# Varying an antibody against a Pseudonocardia carrier domain

The target is a carrier domain-containing protein from Pseudonocardia: MTTLTDDDARAIVLDALRAVAPGPELDALGPHDDLRDTLGLDSLDFLAVVRRVSERSGRRIEEDDYGRLGDLEGWVALLAGGG

The starting antibody Fv (heavy and light chains prefixed H: and L:, target residues unprefixed, each chain numbered sequentially): VH: EVQLVESGGGLVQPGGSLRLSCAASGFTLHYDLMNWVRQAPGKGLEWVGEIFNVPVFRTTHYAESVKGRFTISRDDSKNSLYLQMNSLKTEDTAVYYCARLTVELLSDDGLEYGFDPWGQGTTVTVSS VL: DIVMTQTPLSLSVTPGQPASISCKSSQSLPSIRIHSPMNWVLQKPGQSPQRLIYEDPKRVSGVPDRFSGSGSGTDFTLKISRVEAEDVGVYYCMQFRRPKTFGQGTKLEIK

This is the structural model for those sequences.
């Protein structure tokens, strides 16, 4: 149950982003777009996404991982590839 | 066992400066959203400002009453948060607390925010 | 700025009786998947503020015995089913958008 495909990881992350930043900007999000700037996320939103993705994926997201989480592909790589 | 301890308060004249410290134990504070909150004598709680300083997300924000005079910073090597207060006014007299923001996921996938822990506070008195 | 308005500002309760504190925000607080976009803070006499842990129907764990919270949008309520002497202090509601703001506080006393 800890094996995620890229598509599964992406779906989890997009669902979490929808919780804090629903709208057309999310619908048009590219894989390398800066999440903070594109979606207008503040610090609270970022922490909320981390918490929700961690619960939904079953993955522990450590403070050292935060540097990789600036765009959608960084999230996907953490969840699907970094194990 | 998670704790925050403020220090550095004291008596200072209007126009002076003071630096408060907030030492964290039981967690590593530099990846958390950290806040300063103050309470003037006999008054309620007033948010002062916040810092979130992770590689992809670096922000500080301040209440309008302190903007331009107060600066929040962190020292990762000492697991400590700081509040530099310049151009102090008598209105800045208060007990100053640091607090960590928490985010919890509830059973309906809803989110709940809170400040936990709070420090014990350090007193700043700005008086002639 | 979002203004948080508490009522009553002072409350005197006979031990064992219930108490209720209202908090209203000047704007609707976050609506999408944010169950409790505000929190309650207790400051006991002579102490620093502390996060109030309270029962919430949607909370999975950590359910407190006598305190419960409810509400959404602009209207929020903290209820104490049976007030005890250790409950005295000032209760604040707070919201987390910038700038973060607190209610004026409700002082709870035992009569």
């Amino acid at each position: 149950m800890t094996t995620l495909t890229d598509d599964d990881a992406r779906a989890i992350v997009l669902d979490a982003l929808r919780a804090v930043a629903p709208g057309p900007e999310l619908d048009a999000l590219g894989p390398h777009d800066d999440l903070r700037d594109t979606l207008g996320l503040d610090s609270l939103d970022f922490l909320a996404v981390v918490r929700r993705v961690s619960e939904r994926s079953g993955r522990r997201i450590e403070e050292d991982d935060y540097g990789r989480l600036g765009d959608l592909e960084g999230w996907v790589a953490l969840l699907a590839g970094g194990g | 066992e998670v704790q925050l301890v403020e220090s550095g308060g004291g008596l200072v004249q209007p126009g002076g400066s003071l630096r408060l410290s907030c030492a964290a134990s039981g967690f590593t504070l530099h990846y958390d959203l950290m806040n300063w909150v103050r309470q003037a004598p006999g008054k309620g709680l007033e948010w002062v400002g916040e810092i979130f300083n992770v590689p992809v997300f670096r922000t500080t924000h301040y209440a309008e009453s302190v903007k331009g005079r107060f600066t929040i910073s962190r020292d990762d090597s000492k697991n400590s948060l700081y509040l530099q207060m310049n151009s102090l006014k008598t209105e800045d007299t208060a007990v100053y607390y640091c607090a960590r923001l928490t985010v919890e996921l509830l059973s309906d996938d809803g989110l709940e925010y809170g400040f936990d822990p709070w420090g014990q506070g350090t007193t700043v008195t700005v008086s002639s | 700025d979002i203004v948080m308005t508490q009522t009553p500002l002072s409350l005197s309760v006979t031990p064992g009786q219930p108490a209720s504190i209202s908090c209203k925000s000047s704007q609707s607080l976050p609506s999408i998947r944010i169950h409790s976009p505000m929190n309650w803070v207790l400051q006991k006499p002579g102490q620093s503020p502390q996060r109030l842990i309270y029962e919430d129907p949607k909370r999975v764990s950590g359910v407190p015995d006598r305190f419960s919270g409810s509400g959404s949008g602009t209207d929020f309520t903290l209820k104490i089913s049976r007030v005890e002497a250790e409950d005295v202090g000032v209760y604040y509601c707070m919201q987390f958008r910038r700038p973060k703001t607190f209610g004026q506080g409700t002082k709870l006393e035992i009569k």

All structures and effects on binding here are computed predictions, not measurements.

Trial 1. Problem: What do H:D32N, H:L101Y and L:R98I do? H:D32 has no stable contact, H:L101 rests on L44, and L:R98 grazes D42. Solution: The replacements are predicted to be harmless, and the start remains the working design. Tyrosine still meets L44, suggesting room for a ring, while the other two stay off the target.

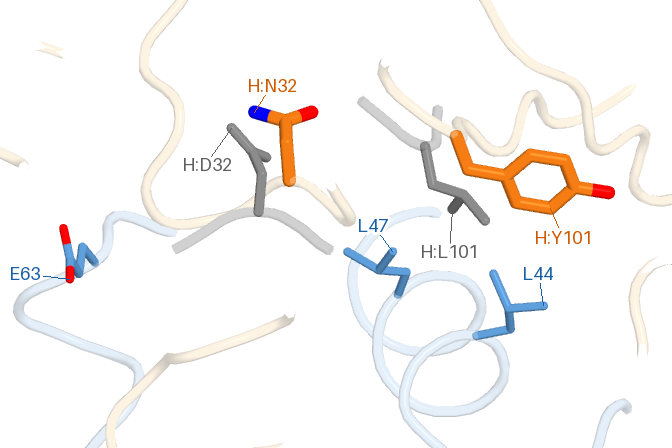
H:L101Y and H:D32N near L44, L47 and E63, with old side chains gray, new ones orange and target residues blue. The close-ups each come from a single predicted structure, whose polar contacts are dashed; the text counts only contacts that most of the models share.

Trial 2. Problem: H:Y31 lies against E63 and Y66, H:V54 touches Y66, and H:D109 bonds with R52 and R56. How do H:Y31T, H:V54P and H:D109S fare? Solution: They are predicted to diminish binding. The variant cannot be placed reliably, though losing a ring and a salt bridge is a plausible cost.

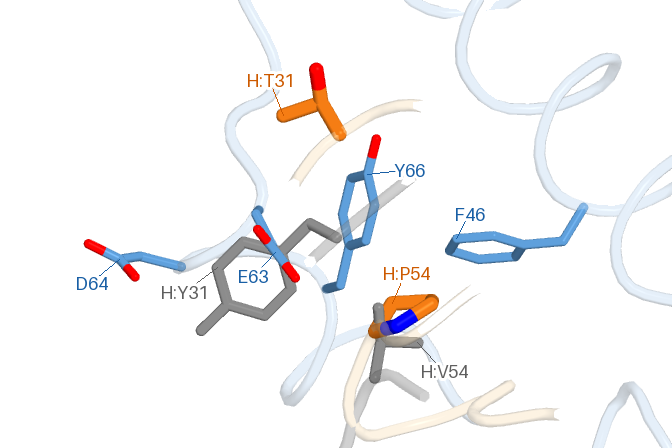
H:Y31T and H:V54P near E63 and Y66.

Trial 3. Problem: What about H:Y31K, H:F52M and H:P55H? H:Y31 covers E63 and Y66, H:F52 meets S43, F46 and L47, and H:P55 touches G67. Solution: This set is predicted to be harmful. The new contacts are uncertain, but flexible chains may cover this surface less well than aromatic rings.

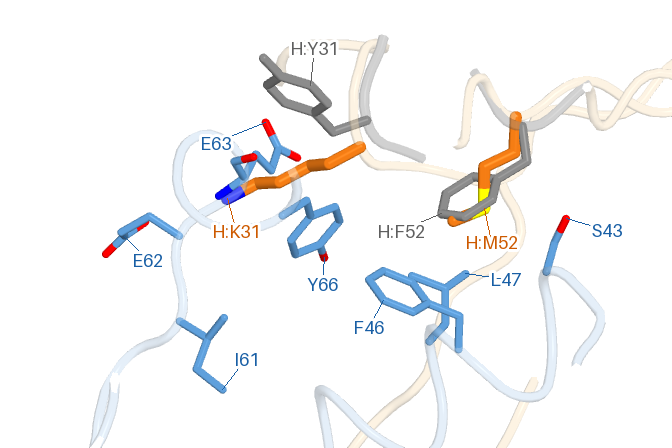
H:F52M and H:Y31K, overlaid on the earlier pose, near F46, L47 and Y66.

Trial 4. Problem: H:F52 sits against S43, F46 and L47, H:L111 against A48, and H:Y113 against L44. What follows from H:F52Y, H:L111G and H:Y113D? Solution: Predicted binding falls sharply. No dependable structure emerges; added polarity and a deleted leucine side chain probably suit this greasy helix poorly.

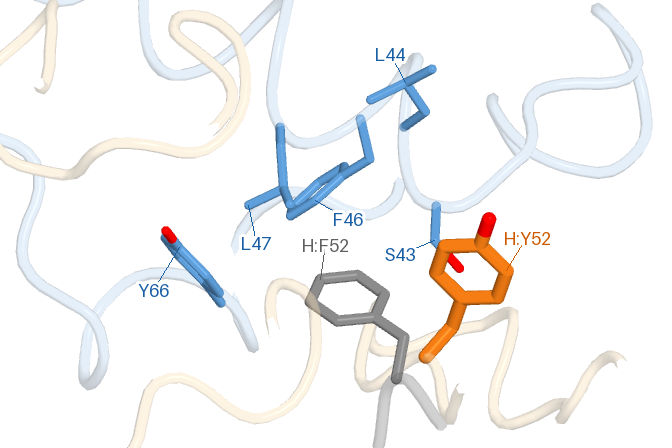
H:F52Y, overlaid on the earlier pose, near S43, F46 and L47.

Trial 5. Problem: Do H:L106P, H:Y113F and L:I32S matter? H:L106 has no lasting contact, H:Y113 touches L44, and L:I32 brushes A19. Solution: Together they are predicted to be harmful. Proline might distort the heavy chain's third loop, but the complex is too uncertain to tell.

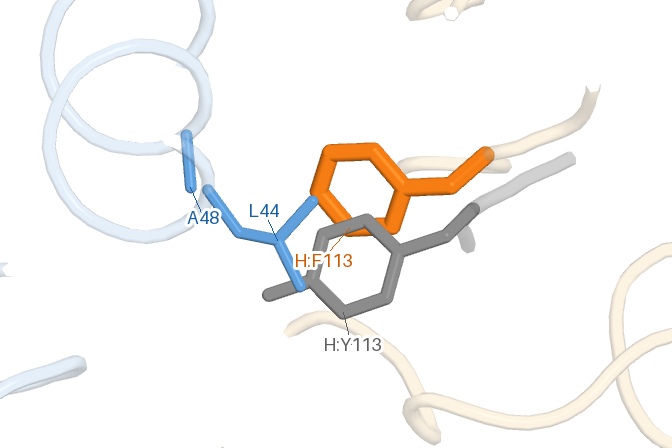
H:Y113F beside L44 and A48.

Trial 6. Problem: H:L33 contacts S43 and L47, H:V103 contacts A48, and H:L105 contacts E55. What happens with H:L33E, H:V103L and H:L105F? Solution: They are predicted to diminish binding greatly. Without a trustworthy structure, a charge beside L47 and crowding from larger side chains are only suspects.

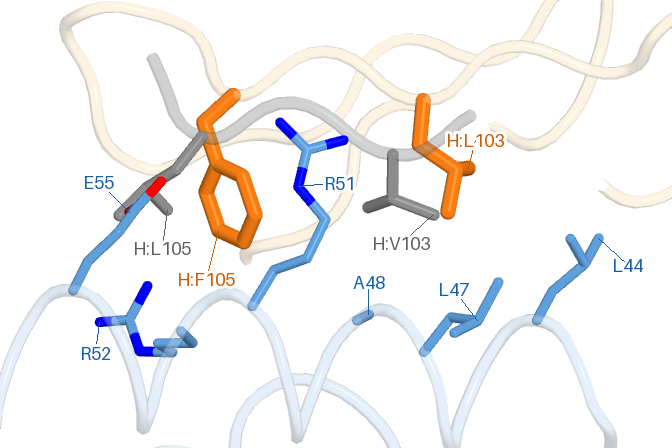
H:V103L and H:L105F near A48, R51 and E55.

Trial 7. Problem: How do H:V56M, H:Y113F and L:R33L fare? H:V56 touches F46, G67 and G70, and H:Y113 touches L44. L:R33 pairs with D15 and rests on A19, near the similarly charged R52. Solution: They are predicted to boost binding, and all enter the working design. H:M56 meets F46, L69 and G70 and forms a backbone hydrogen bond with R36, H:F113 keeps L44, and L:L33 lies against A19 and R52. Better nonpolar packing may contribute, though no replacement is isolated.

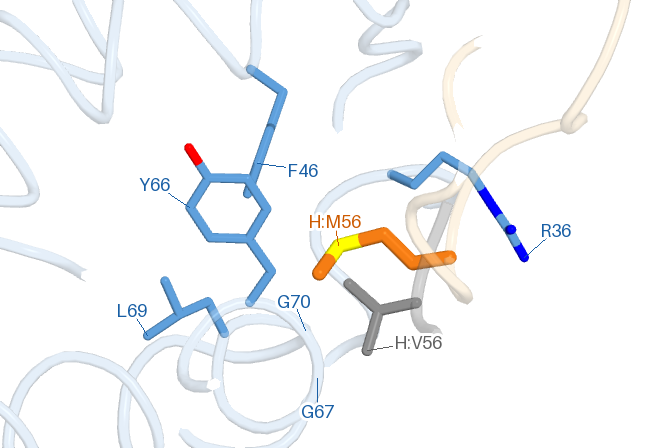
H:V56M among R36, F46, L69 and G70.

Trial 8. Problem: H:M56 and L:L33 hold the contacts just described, while H:F57 spans R36, L41, D42, S43 and F46. What do H:M56V, H:F57M and L:L33R bring? Solution: The combination is predicted to be harmful. Valine lacks the R36 bond, methionine misses L41 and S43, and arginine finds no steady partner. L:F96 and L:R97 also leave L44, so thinner packing may be responsible.

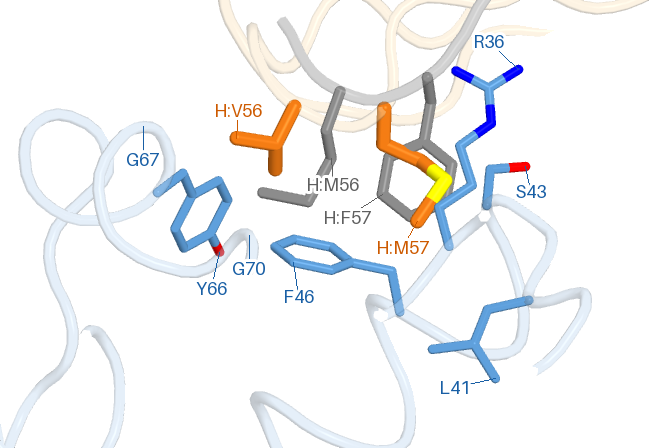
H:M56V and H:F57M near R36, L41 and F46.

Trial 9. Problem: What about L:S31M, L:R97K and L:R98K? L:S31 skims A19, L:R98 skims D42 and S43, and L:R97 forms salt bridges with D42 and D45 while touching L44. Solution: Binding is predicted to diminish. L:K98 pairs with D42, but L:M31 and L:K97 hold no stable contact. Charge alone may not substitute for arginine's reach and forked tip.

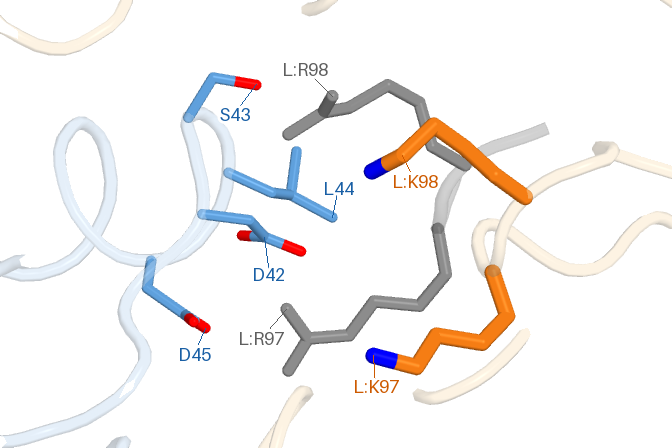
L:R97K and L:R98K near D42 and D45.

Trial 10. Problem: From the same residues and contacts, where do L:S31I, L:R97F and L:R98E lead? Solution: These are predicted to be harmful. None of the new side chains engages the target steadily, and losing the bridges to D42 and D45 is a likely cost.

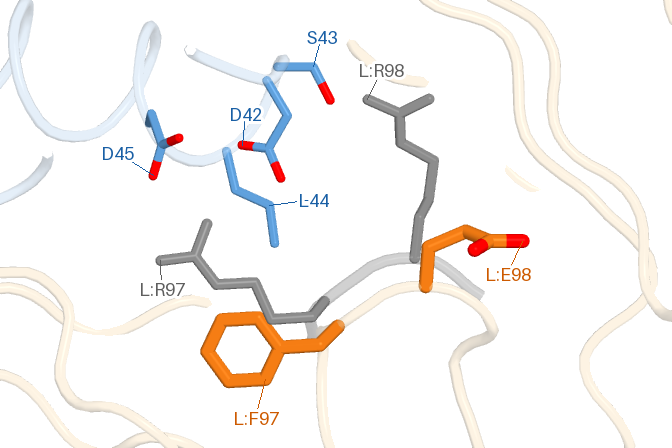
L:R97F and L:R98E near D42, L44 and D45.

Trial 11. Problem: H:Y31 meets E63 and Y66, H:L101 now grazes L44 and L47, and H:V103 touches L47 and R51. What do H:Y31F, H:L101F and H:V103P do? Solution: They are predicted to diminish binding. H:F101 rests on L44, but H:F31 keeps only E63 and H:P103 just reaches R51. The lost packing seemingly outweighs the gains.

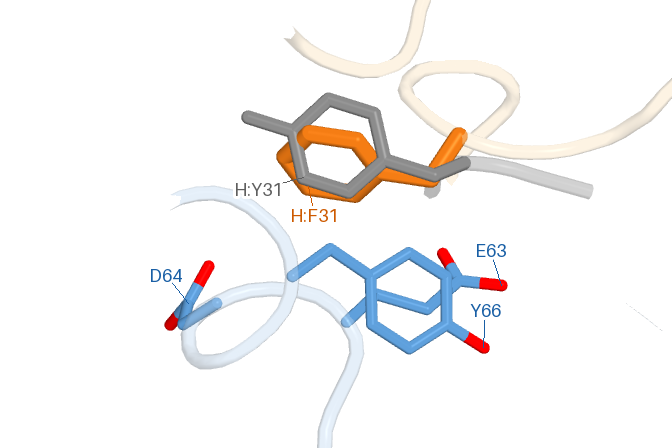
H:Y31F beside E63 and Y66.

Trial 12. Problem: What if H:Y31F comes with H:L111K and L:L33S? H:Y31 touches E63 and Y66, H:L111 touches A48 and R51, and L:L33 touches A19 and R52. Solution: This is predicted to be very harmful. The binding geometry is unresolved, but lysine near R51 could be repelled, and serine offers little nonpolar surface.

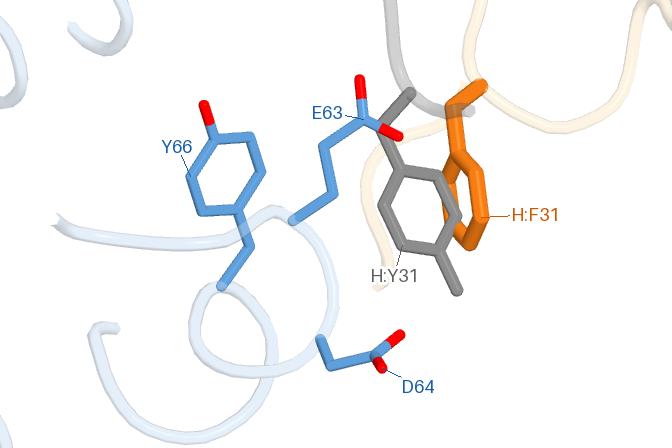
H:Y31F near E63, D64 and Y66.

Trial 13. Problem: How do H:M56V, L:S31R and L:L33R fare? H:M56 contacts R36, F46, L69 and G70, L:S31 brushes A19, and L:L33 meets A19 and R52. Solution: They are predicted to be helpful and join the working design, leaving only H:Y113F from trial 7. H:V56 covers F46, G67, L69 and G70, while L:R31 merely skims A19. L:R33 makes a salt bridge and a hydrogen bond to D15, and H:D109 pairs with R52. These polar links may help, but both reversions also appear in trial 8, so context seems to matter.

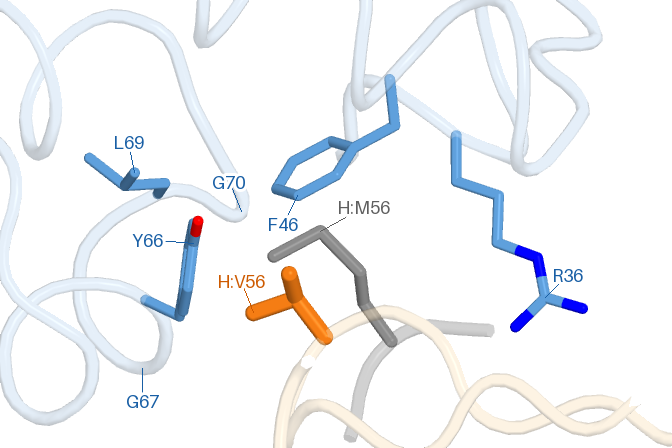
H:M56V among F46, G67, L69 and G70.

Trial 14. Problem: H:F57 spans R36, L41, D42, S43 and F46, L:I32 rests on A19, and L:R98 grazes D42 and S43. What comes of H:F57M, L:I32G and L:R98G? Solution: A large loss of binding is predicted. H:M57 only brushes R36, L:G32 skims A19 and P22, and L:G98 disengages. Heavy-chain contacts with L47, Y66 and G67 also vanish, suggesting a broadly loosened fit.

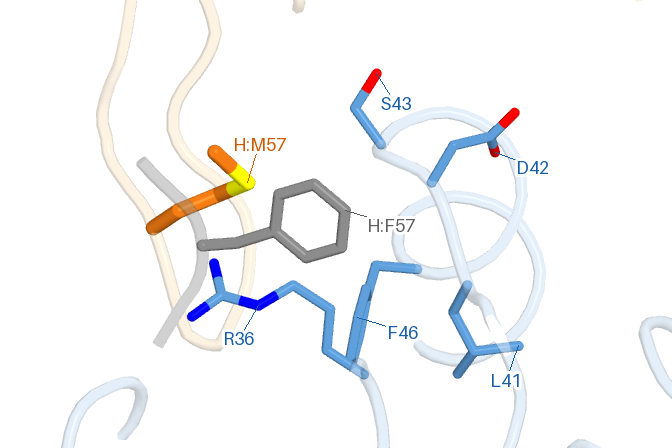
H:F57M near R36, L41 and F46.

Trial 15. Problem: Neither H:T28 nor H:N53 touches the target consistently. What do H:T28N and H:N53D do? Solution: The pair is predicted to boost binding and enters the working design. Neither new residue makes a stable contact, so direct contacts do not explain the gain.

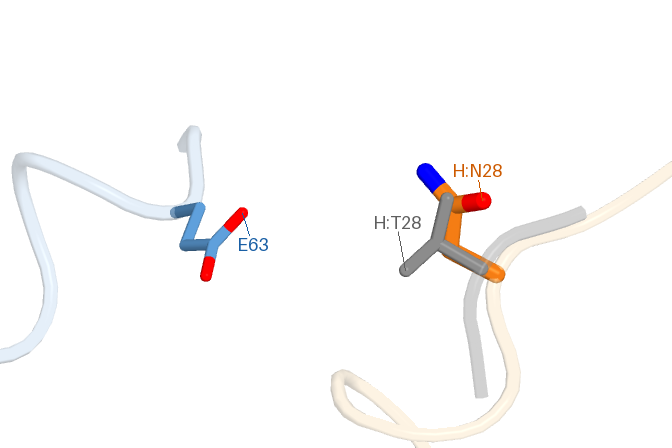
H:T28N shown with E63.

Trial 16. Problem: What about H:F52N and H:P55L? H:F52 covers S43, F46 and L47, and H:P55 now leans on Y66. Solution: They are predicted to be strongly harmful. The variant's placement is unreliable, but small, polar asparagine is probably a poor match for F46 and L47.

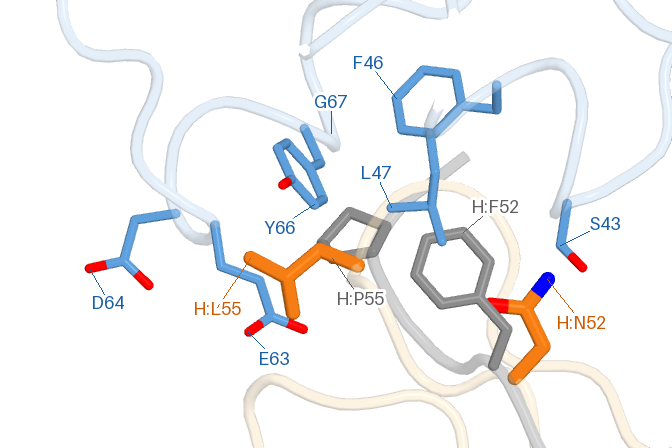
H:F52N and H:P55L near F46, L47 and Y66.

Trial 17. Problem: H:Y31 hydrogen-bonds to E63 and touches Y66, H:F52 covers S43, F46 and L47, and L:I32 meets A19. How do H:Y31R, H:F52E and L:I32F fare? Solution: Predicted binding diminishes steeply. The new contacts cannot be read with confidence, though burying glutamate against nonpolar residues would likely be costly.

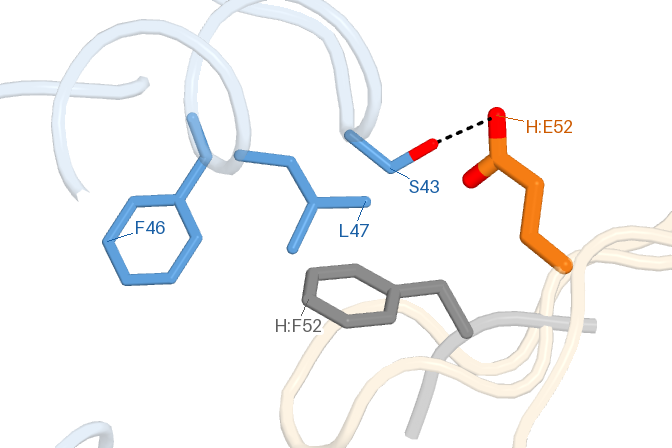
H:F52E beside S43, F46 and L47.

Trial 18. Problem: What happens with H:F57I, L:R33E and L:R98Q? H:F57 spans its patch around R36 and F46, L:R33 bonds to D15 and touches A19 and R52, and L:R98 grazes D42. Solution: The set is predicted to be harmless, with no clear gain, so the working design stands. H:I57 retains R36 and F46, L:E33 keeps A19 and pairs with R52, and L:Q98 has no steady partner. The new salt bridge may offset the lost contacts.

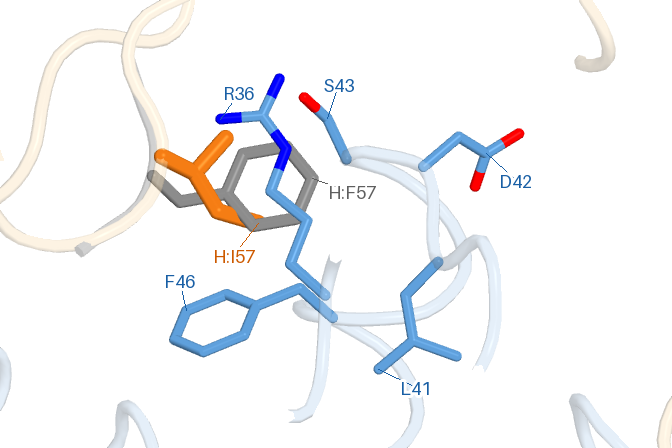
H:F57I near R36 and F46.

The best design is that of trial 15. It carries H:T28N, H:N53D, H:Y113F and L:S31R, has a confidently modelled interface, and is predicted to bind far better than the start: VH: EVQLVESGGGLVQPGGSLRLSCAASGFNLHYDLMNWVRQAPGKGLEWVGEIFDVPVFRTTHYAESVKGRFTISRDDSKNSLYLQMNSLKTEDTAVYYCARLTVELLSDDGLEFGFDPWGQGTTVTVSS VL: DIVMTQTPLSLSVTPGQPASISCKSSQSLPRIRIHSPMNWVLQKPGQSPQRLIYEDPKRVSGVPDRFSGSGSGTDFTLKISRVEAEDVGVYYCMQFRRPKTFGQGTKLEIK

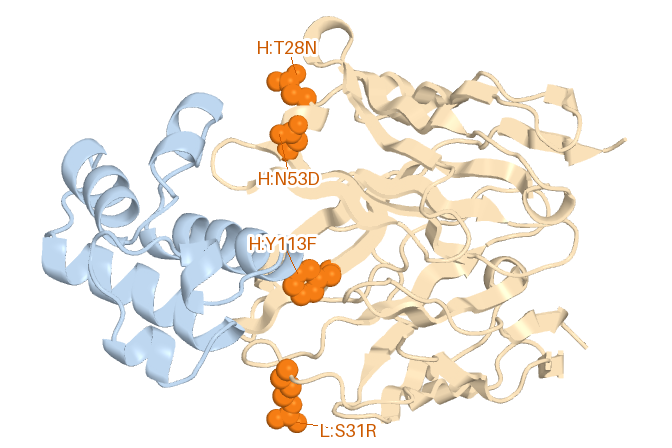
The final complex, with the target pale blue, the binder pale orange and side chains that differ from the start as orange spheres.

What does this target want? Because replacements come in groups, lessons about single positions are inferences. The predictions favor nonpolar cover for the helix running through L44, F46, L47 and A48: phenylalanine at H:52, leucines at H:33 and H:111, and a ring at H:113. Beside these, they favor tyrosine at H:31 against E63 and Y66, valine or methionine at H:56, and phenylalanine at H:57, where isoleucine is tolerated in one combination.

Around that core, the predictions favor matched charges, with arginine at L:97 facing D42 and D45, and aspartate at H:109 facing R52. Position L:33, between D15 and R52, accepts arginine, leucine or glutamate depending on context, and L:98 also appears permissive. The changes to avoid are those that accompany the largest predicted losses: polar or charged side chains in the nonpolar core, and glycine in place of contacting residues such as H:L111 or L:I32.